Designing a minibinder against a VOC domain-containing protein

The target was a VOC domain-containing protein from Myxococcota.

Target sequence: MRNAPGSRALFLNLPVADLEATKAFFGGLGFDFEPRFTDARAAAMILNEGAWVMLLKREFFKTFTPRSLCETSAAVEALIAFEVGSRAEVDALTETAVAQGGQEARPPMEHGSFMYSRSFFDLDGHQWEVLYTDHEGLAGEQGAGSEDRP

Starting binder: QPPPIETDDPISTYYAMIPGGLDAELDDETDILSFKAANGELLSVKLTPSQKRQWKRLRKFRESQ

A model of the two together, with the target as the first chain:
């Protein structure tokens, strides 16, 4: 079971210019860090039981690759999406990110009638998406959905 | 000094192999990689033969930069 595709741990590594500022930025969004593996060069940010984001000072990140780092002021290499529990939380997290020095990356999006997302660039220009899937909204179309409009 | 605390969880193994690997020490006879966590704890992980080759290659690469 551990070697099944659904059980593989994910370690996403991102280079950051100012690790303490980045820790404060994501701490303000409610993310926790693993203290055993958070030091002056790297922070181990917890996404869930099987997924981490390793935030590394740029000079330390460079020691793991012969390639140049992406210049995120001009380019995007990845979109990093995570789910939250409500539309209000999507808005709160995105607005907090912008208030802390991030930048909203695109207009809010709805996918079908039941998915809501917003997107921001963090302090280092990495692009994040915050999304919510409204399972209750779909189930509620019969009883309350037509009444919610006024 | 006290013996390292054995670990086998994914984040400890990953940290030993990648972010912490330059500061870690490998015992080639036992395949035990010892490293210090940020909180000062001395930790260890037993490497598979594949992980040992990978760690050595990554260390050489990083030191050559």
């Amino acid at each position: 079971m551990r070697n099944a595709p659904g059980s593989r741990a994910l370690f996403l590594n991102l280079p950051v210019a100012d690790l303490e500022a980045t820790k404060a930025f994501f701490g303000g969004l409610g993310f926790d860090f693993e203290p055993r593996f958070t030091d002056a060069r790297a922070a181990a940010m917890i996404l869930n039981e099987g997924a981490w984001v390793m935030l590394l000072k740029r000079e330390f990140f460079k020691t793991f690759t012969p390639r140049s780092l992406c210049e995120t002021s001009a380019a995007v290499e990845a979109l990093i999406a995570f789910e939250v529990g409500s539309r209000a939380e999507v808005d709160a997290l995105t607005e907090t990110a912008v208030a802390q020095g991030g930048q909203e990356a695109r207009p809010p999006m709805e996918h079908g009638s039941f998915m809501y997302s917003r997107s921001f660039f963090d302090l280092d220009g990495h692009q994040w998406e915050v999304l919510y899937t409204d399972h209750e909204g779909l189930a509620g179309e019969q009883g309350a959905g037509s009444e919610d409009r006024p | 000094q006290p013996p390292p605390i054995e670990t086998d969880d994914p984040i400890s193994t990953y940290y030993a192999m990648i972010p912490g690997g330059l500061d870690a020490e490998l015992d080639d006879e036992t395949d035990i990689l010892s490293f210090k966590a940020a909180n000062g704890e001395l930790l260890s992980v037993k490497l598979t033969p594949s992980q040992k080759r990978q760690w050595k290659r990554l260390r050489k690469f990083r030191e050559s930069q």

All structures and binding effects here were predicted from modelled interfaces, not measured.

1. I11->K/Y14->F changed the binder's first helix. I11 had packed against target F11, F37 and W52, while Y14 had touched target F11 and hydrogen-bonded to N13. The variant was predicted to underperform the starting design, which remained the baseline. No reliable pose emerged. Placing a charge among aromatic rings and removing a hydroxyl were both plausible costs.

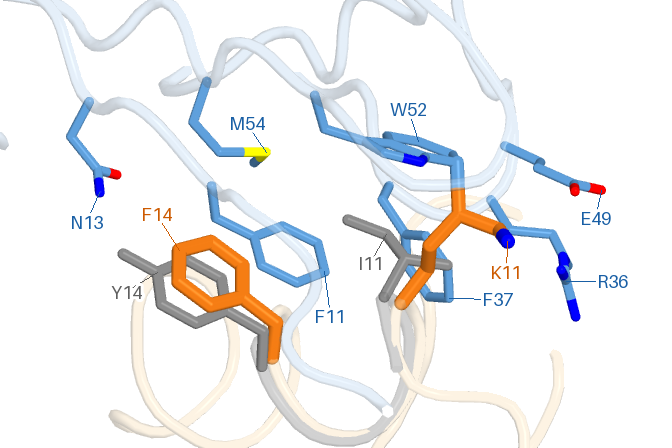
I11->K/Y14->F near target F11, N13, F37 and W52, with old side chains gray, new ones orange and target residues blue. In every panel, a dashed line is a polar contact in that particular model; some don't hold up in repeat predictions, and the text doesn't count them.

2. I11->L/I18->M replaced the same isoleucine and another that lay against target F64. Predicted binding improved, and this became the baseline. L11 kept the aromatic partners and added target E34 and A44, M18 stayed on F64, and binder F35 gained target F37. Leucine's shape may have fitted better, although the substitutions were not tested separately.

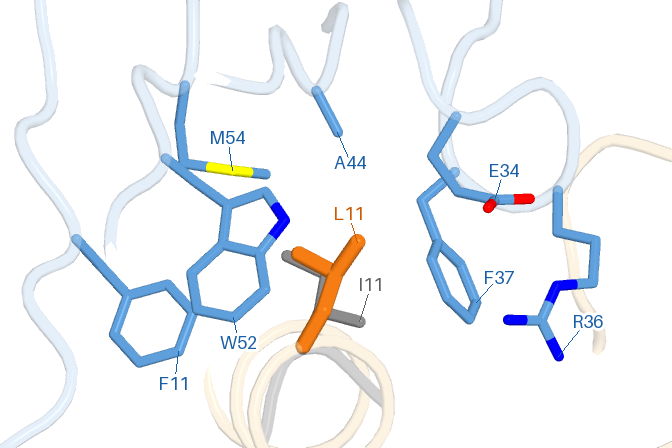
I11->L among target F11, E34, F37, A44 and W52.

3. D9->E lengthened a binder loop residue that had only grazed target R36. Modelled binding moved neither up nor down, so D9 stayed. E9 formed a salt bridge with R36, but water may have competed for the charges enough to cancel any benefit.

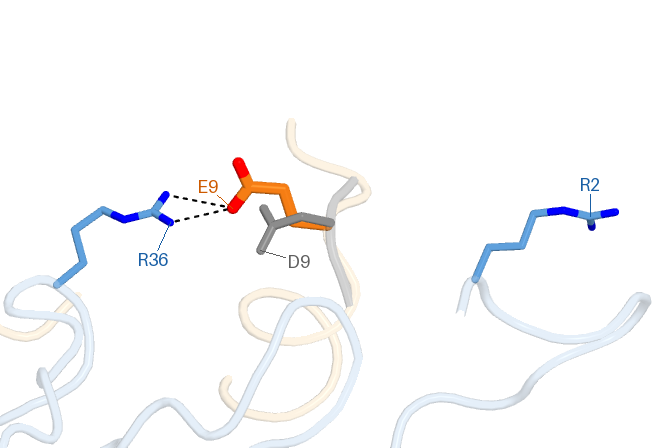
D9->E with target R2 and R36.

4. S12->A/P19->Y/R62->Q altered both binder helices. S12 had touched target F37, P19 had touched F60, and R62 had hydrogen-bonded to T63 and packed on F64. Predicted engagement intensified, and all three substitutions entered the baseline. A12 kept F37 and Q62 kept T63. Y19 hydrogen-bonded to target N13, made a backbone hydrogen bond with R41, and packed against A42, M54, L56, F60 and F64. Filling this hydrophobic patch was a plausible source of the gain, though not an isolated one.

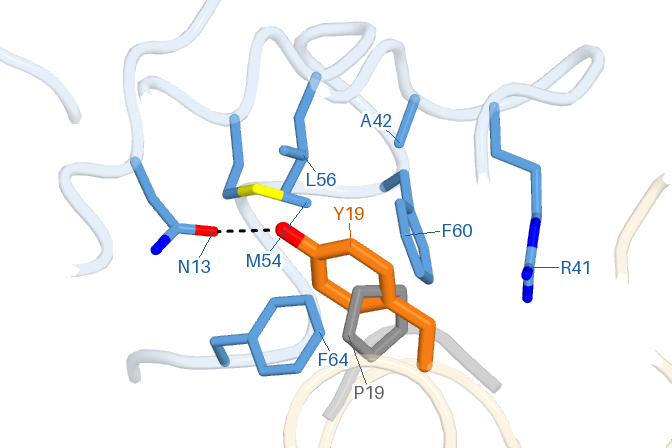
P19->Y with target N13, R41, A42, M54, L56, F60 and F64.

5. L11->Y/M18->L/Y19->A changed the leucine in the target's aromatic cluster, the methionine on target F64 and the broadly packed tyrosine. The expected effect on affinity was strongly detrimental, and the baseline stood. L18 kept F64, but A19 barely reached the target. Y11 retained target F11 and W52 and hydrogen-bonded to the E49 backbone, but lost F37 and other partners. Too much bulk at 11 and too little at 19 could each have contributed.

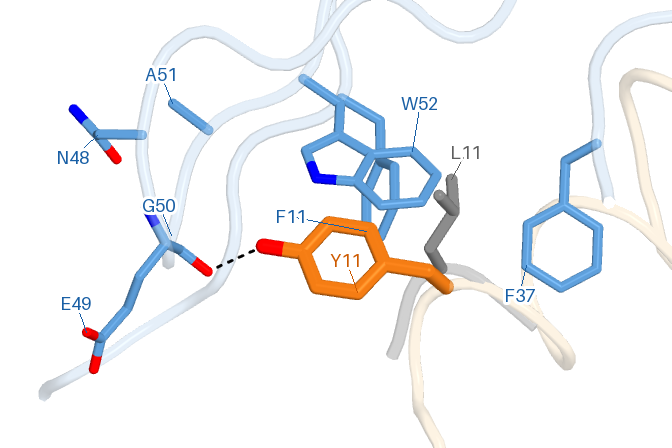
L11->Y with target F11, F37, E49 and W52.

6. L11->I/Y15->V/N39->W restored isoleucine in the aromatic cluster and replaced Y15, which had packed on target F37 and hydrogen-bonded to D39, and binder N39, which had touched target R36. In the model, the binder appeared to fall far short of the baseline. I11 lacked target E34 and A44, V15 lost the hydrogen bond, and W39 lay against target P35 and R36. Two β-branched residues may have suited the helix poorly.

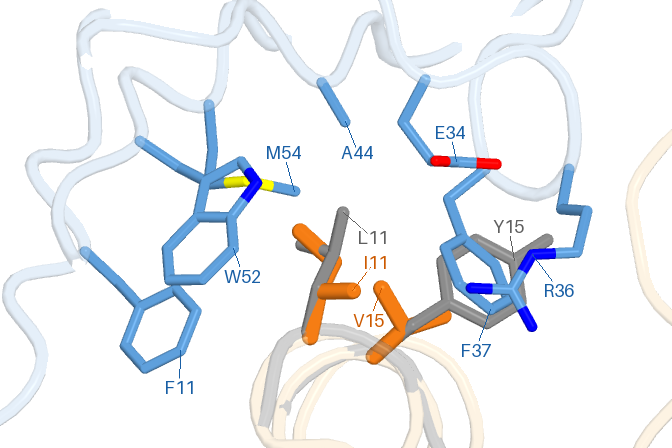
L11->I/Y15->V with target F11, E34, F37, A44 and W52.

7. L43->G/F61->W changed a binder strand residue on target F37 and a second-helix residue on target F64, T65 and P66. The variant was predicted to underperform the baseline badly. G43 made no lasting contact, W61 lost T65, and binder Q62 lost its hydrogen bond to target T63. Glycine probably removed useful packing and may have loosened the strand, while the larger ring may have shifted the helix.

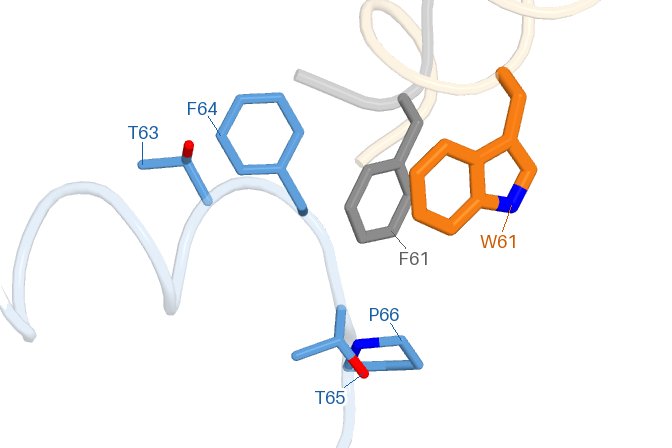
F61->W beside target T63, F64, T65 and P66.

8. P10->L/Y14->A/L58->K replaced a proline that skimmed target A9, F11 and W52, the tyrosine bonded to target N13, and a leucine on target F64. Predicted binding was severely impaired. L10 packed on W52 and K58 still reached F64, but A14 touched only F11, and binder Y15 lost its bond to target D39. Losing the ring and hydroxyl at 14 was one possible cause.

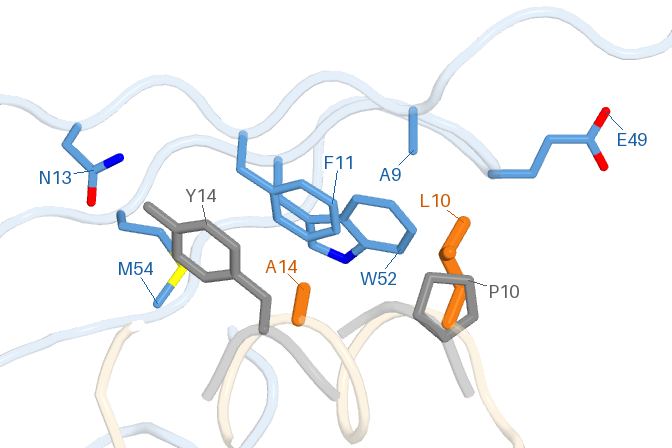
P10->L/Y14->A near target A9, F11, N13 and W52.

9. M18->Y/Y19->H changed the neighbors facing target F64 and the patch around M54. Modelled binding held level, and neither substitution was kept. Y18 packed on F64. H19 retained target R41, A42, M54 and F60 but lost N13, L56 and F64. Either a smaller ring sufficed at 19, or Y18 compensated.

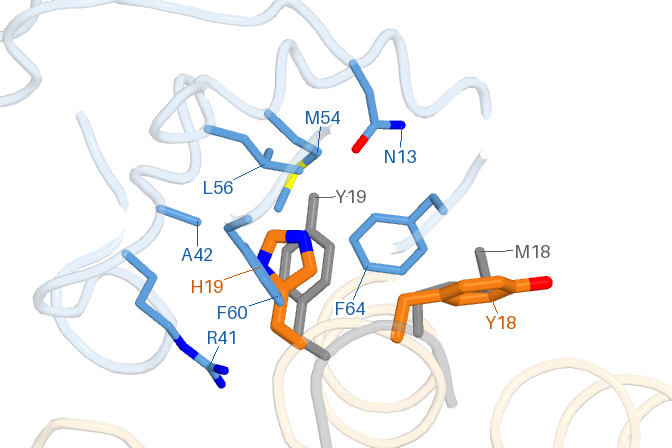
M18->Y/Y19->H with target N13, R41, A42, M54, F60 and F64.

10. L11->Y/E41->Q/Q62->L altered the leucine in the aromatic cluster, a binder strand residue salt-bridged to target R36, and the glutamine bonded to target T63. Predicted engagement waned sharply, and the model found no dependable pose. Crowding at 11 and the loss of either polar interaction were all candidate causes.

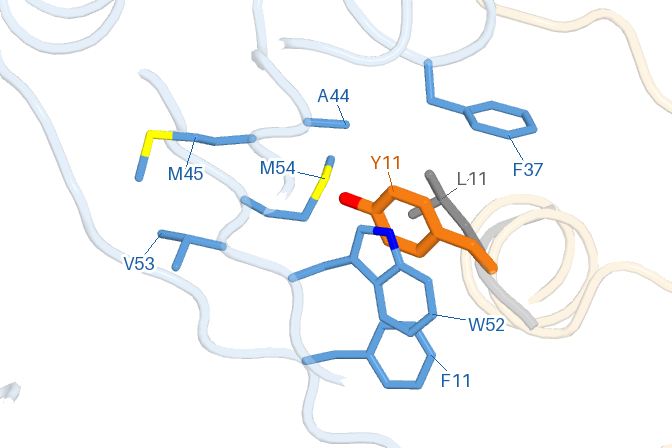
L11->Y with target F11, F37, A44, W52 and M54.

11. L11->I/D23->G/A38->P changed that leucine again, along with two binder loop residues. D23 had no stable contact in the baseline, whereas A38 had touched target F37 and D39 and shared a backbone hydrogen bond with R36. The expected effect on affinity was detrimental. I11 again missed target E34 and A44. P38 packed along the target loop without the backbone bond, consistent with proline's lack of an amide hydrogen.

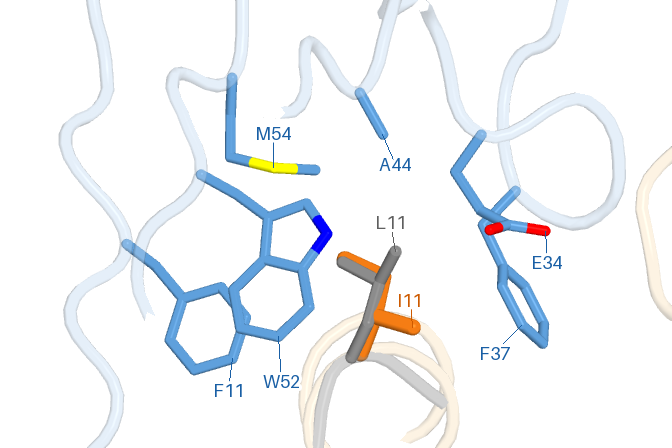
L11->I among target F11, E34, F37, A44, W52 and M54.

12. Q62->L alone replaced the glutamine that packed against and hydrogen-bonded to target T63. The modelled binder appeared far weaker than the baseline. L62 made no steady contact, and binder L58 and F61 both lost target F64. This suggested that glutamine's polar tip helped hold the second helix against the target.

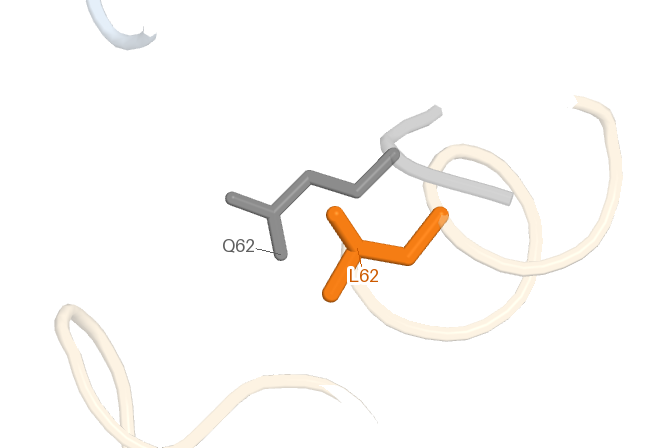
Q62->L, with the old binder laid onto the new pose and no target residue close enough to draw.

13. T48->S trimmed a binder loop residue with no regular target contact. The variant was predicted to perform like the baseline, so T48 stayed. S48 also made no contact, as expected for a conservative change away from the interface.

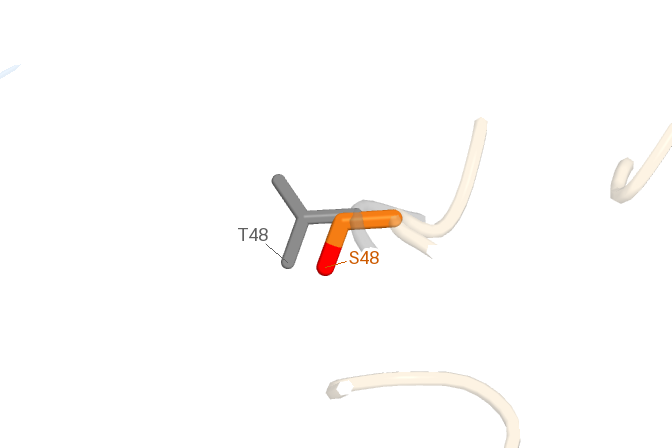
T48->S, with no target residue close enough to draw.

14. A12->L/A38->V/Q62->L enlarged two alanines on target F37, one also backbone-bonded to R36, and replaced the glutamine on target T63. Predicted binding was greatly impaired, with no trustworthy pose. Since Q62->L had been so costly alone, this said little about the room around either alanine.

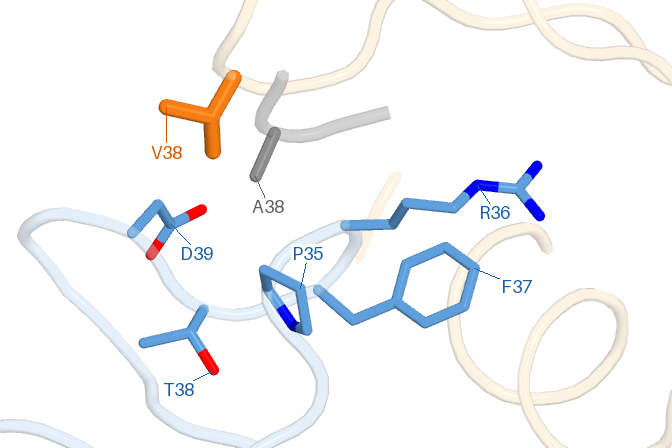
A38->V beside target R36, F37, T38 and D39.

15. P10->R/F35->M replaced the proline at the edge of target A9, F11 and W52 and a binder strand residue on target F37. Modelled binding moved steeply downward. R10 packed on A9, while M35 had no lasting target contact. The ring at 35 may have supported both the interface and the fold, though losing proline could also have mattered.

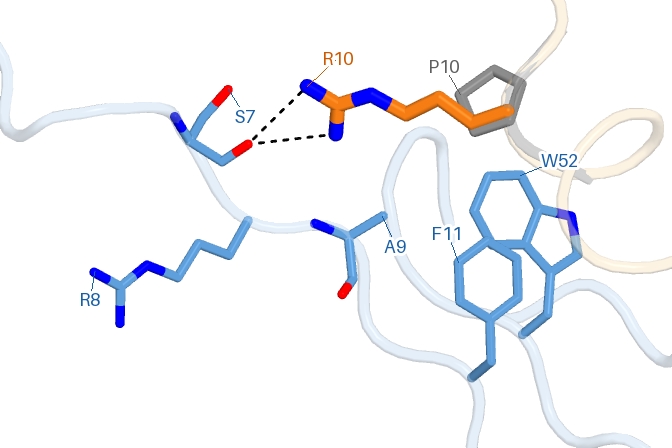
P10->R near target R8, A9, F11 and W52.

16. Y15->F/Y19->W/A38->E changed the tyrosine bonded to target D39, the tyrosine in the hydrophobic patch, and the alanine backbone-bonded to target R36. Predicted engagement fell away markedly. F15 lost its hydrogen bond but added target A44 and M54, W19 touched only F37, and the backbone bond of E38 shifted to target T38. Tryptophan may have been too large for the patch.

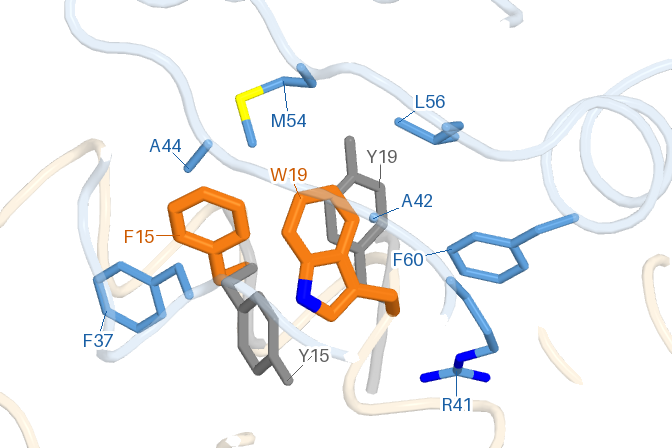
Y15->F/Y19->W with target F37, A42, A44, M54 and F60.

17. Y19->R/L43->E/Q62->N replaced binder residues on the hydrophobic patch, on target F37 and on target T63, respectively. The expected effect on affinity was heavily detrimental. R19 merely brushed target R41, E43 traded F37 for a salt bridge with R36, and N62 lost contact. Charges probably suited the nonpolar surfaces poorly, and asparagine may have been too short.

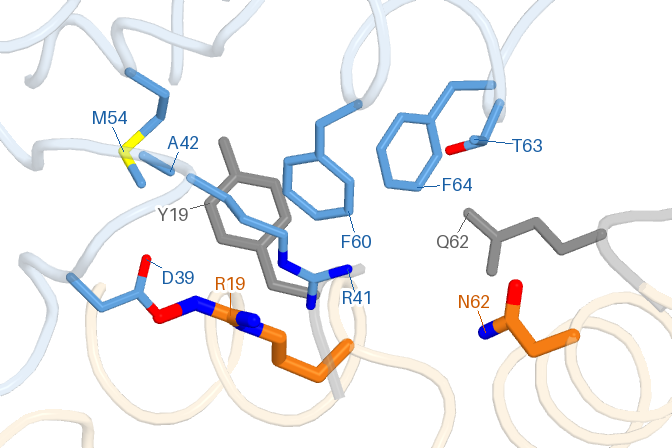
Y19->R/Q62->N with target R41, M54, F60, T63 and F64.

18. L22->D put a charge on a binder loop residue that had no persistent target contact. The modelled binder appeared to outbind the baseline, and D22 was carried forward. It made no steady contact either, so the contacts did not explain the gain. An effect on loop conformation was possible.

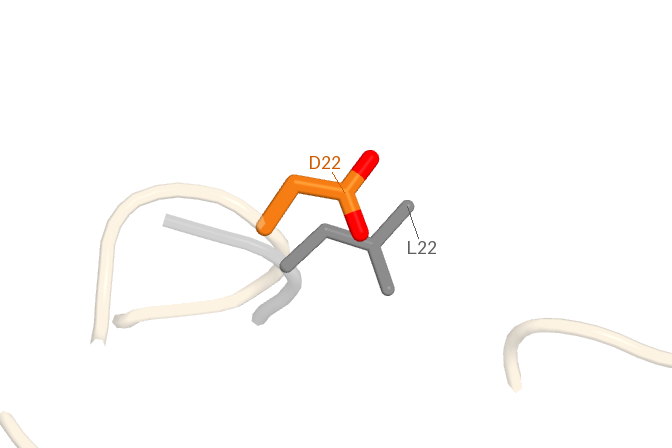
L22->D, with no target residue close enough to draw.

19. I5->T/D9->E/S50->R changed two binder residues without stable target contacts and D9, which here grazed target F37. The variant was predicted to match the baseline and was not adopted. T5 and R50 stayed clear of the target. E9 again paired with target R36, but binder E41 lost its own bridge to that arginine, suggesting an exchange of partners with no net gain.

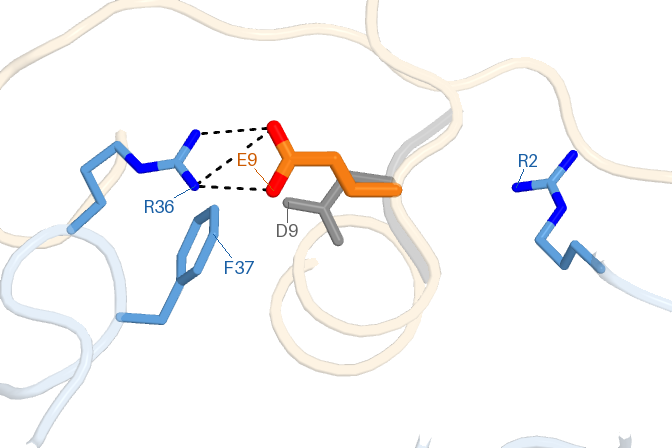
D9->E with target R2, R36 and F37.

The best design was variant 18, carrying I11->L/S12->A/I18->M/P19->Y/L22->D/R62->Q. It was predicted to bind far better than the starting design, with a confidently modelled interface.

Final binder: QPPPIETDDPLATYYAMMYGGDDAELDDETDILSFKAANGELLSVKLTPSQKRQWKRLRKFQESQ

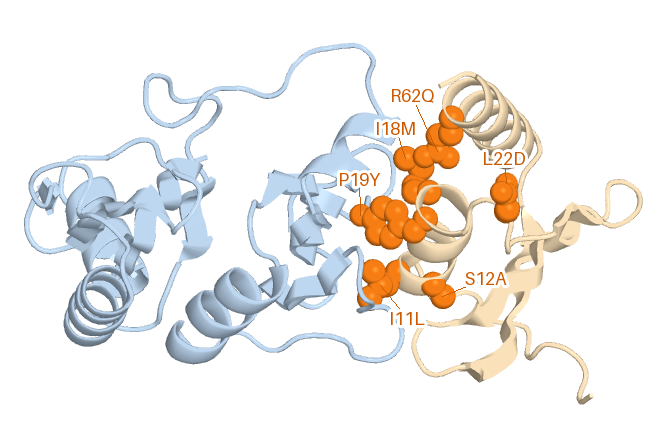
The final complex, with the target pale blue, the binder pale orange and side chains that differ from the start as orange spheres.

The predictions favored hydrophobic packing supported by a few polar anchors. Binder position 11 did best with leucine among target F11, F37 and W52, and position 19 with tyrosine in the patch around target M54 and F60, although histidine was tolerated alongside Y18. Binder A12, Y15, F35, A37 and L43 surrounded target F37, while M18, L58 and F61 covered target F64.

The favored polar contacts joined binder Y14 to target N13, Y15 to target D39, and both E41 and the A38 backbone to target R36. Single substitutions supported glutamine over leucine at 62, facing target T63, and aspartate over leucine at 22, away from the contacts.

The predictions argued against lysine or tyrosine at 11, against alanine, tryptophan or arginine at 19, and against stripping side chains from around target F37 or hydroxyls from binder Y14 and Y15, though all of these were tested only in combination. Offering target R36 another salt bridge brought no predicted benefit.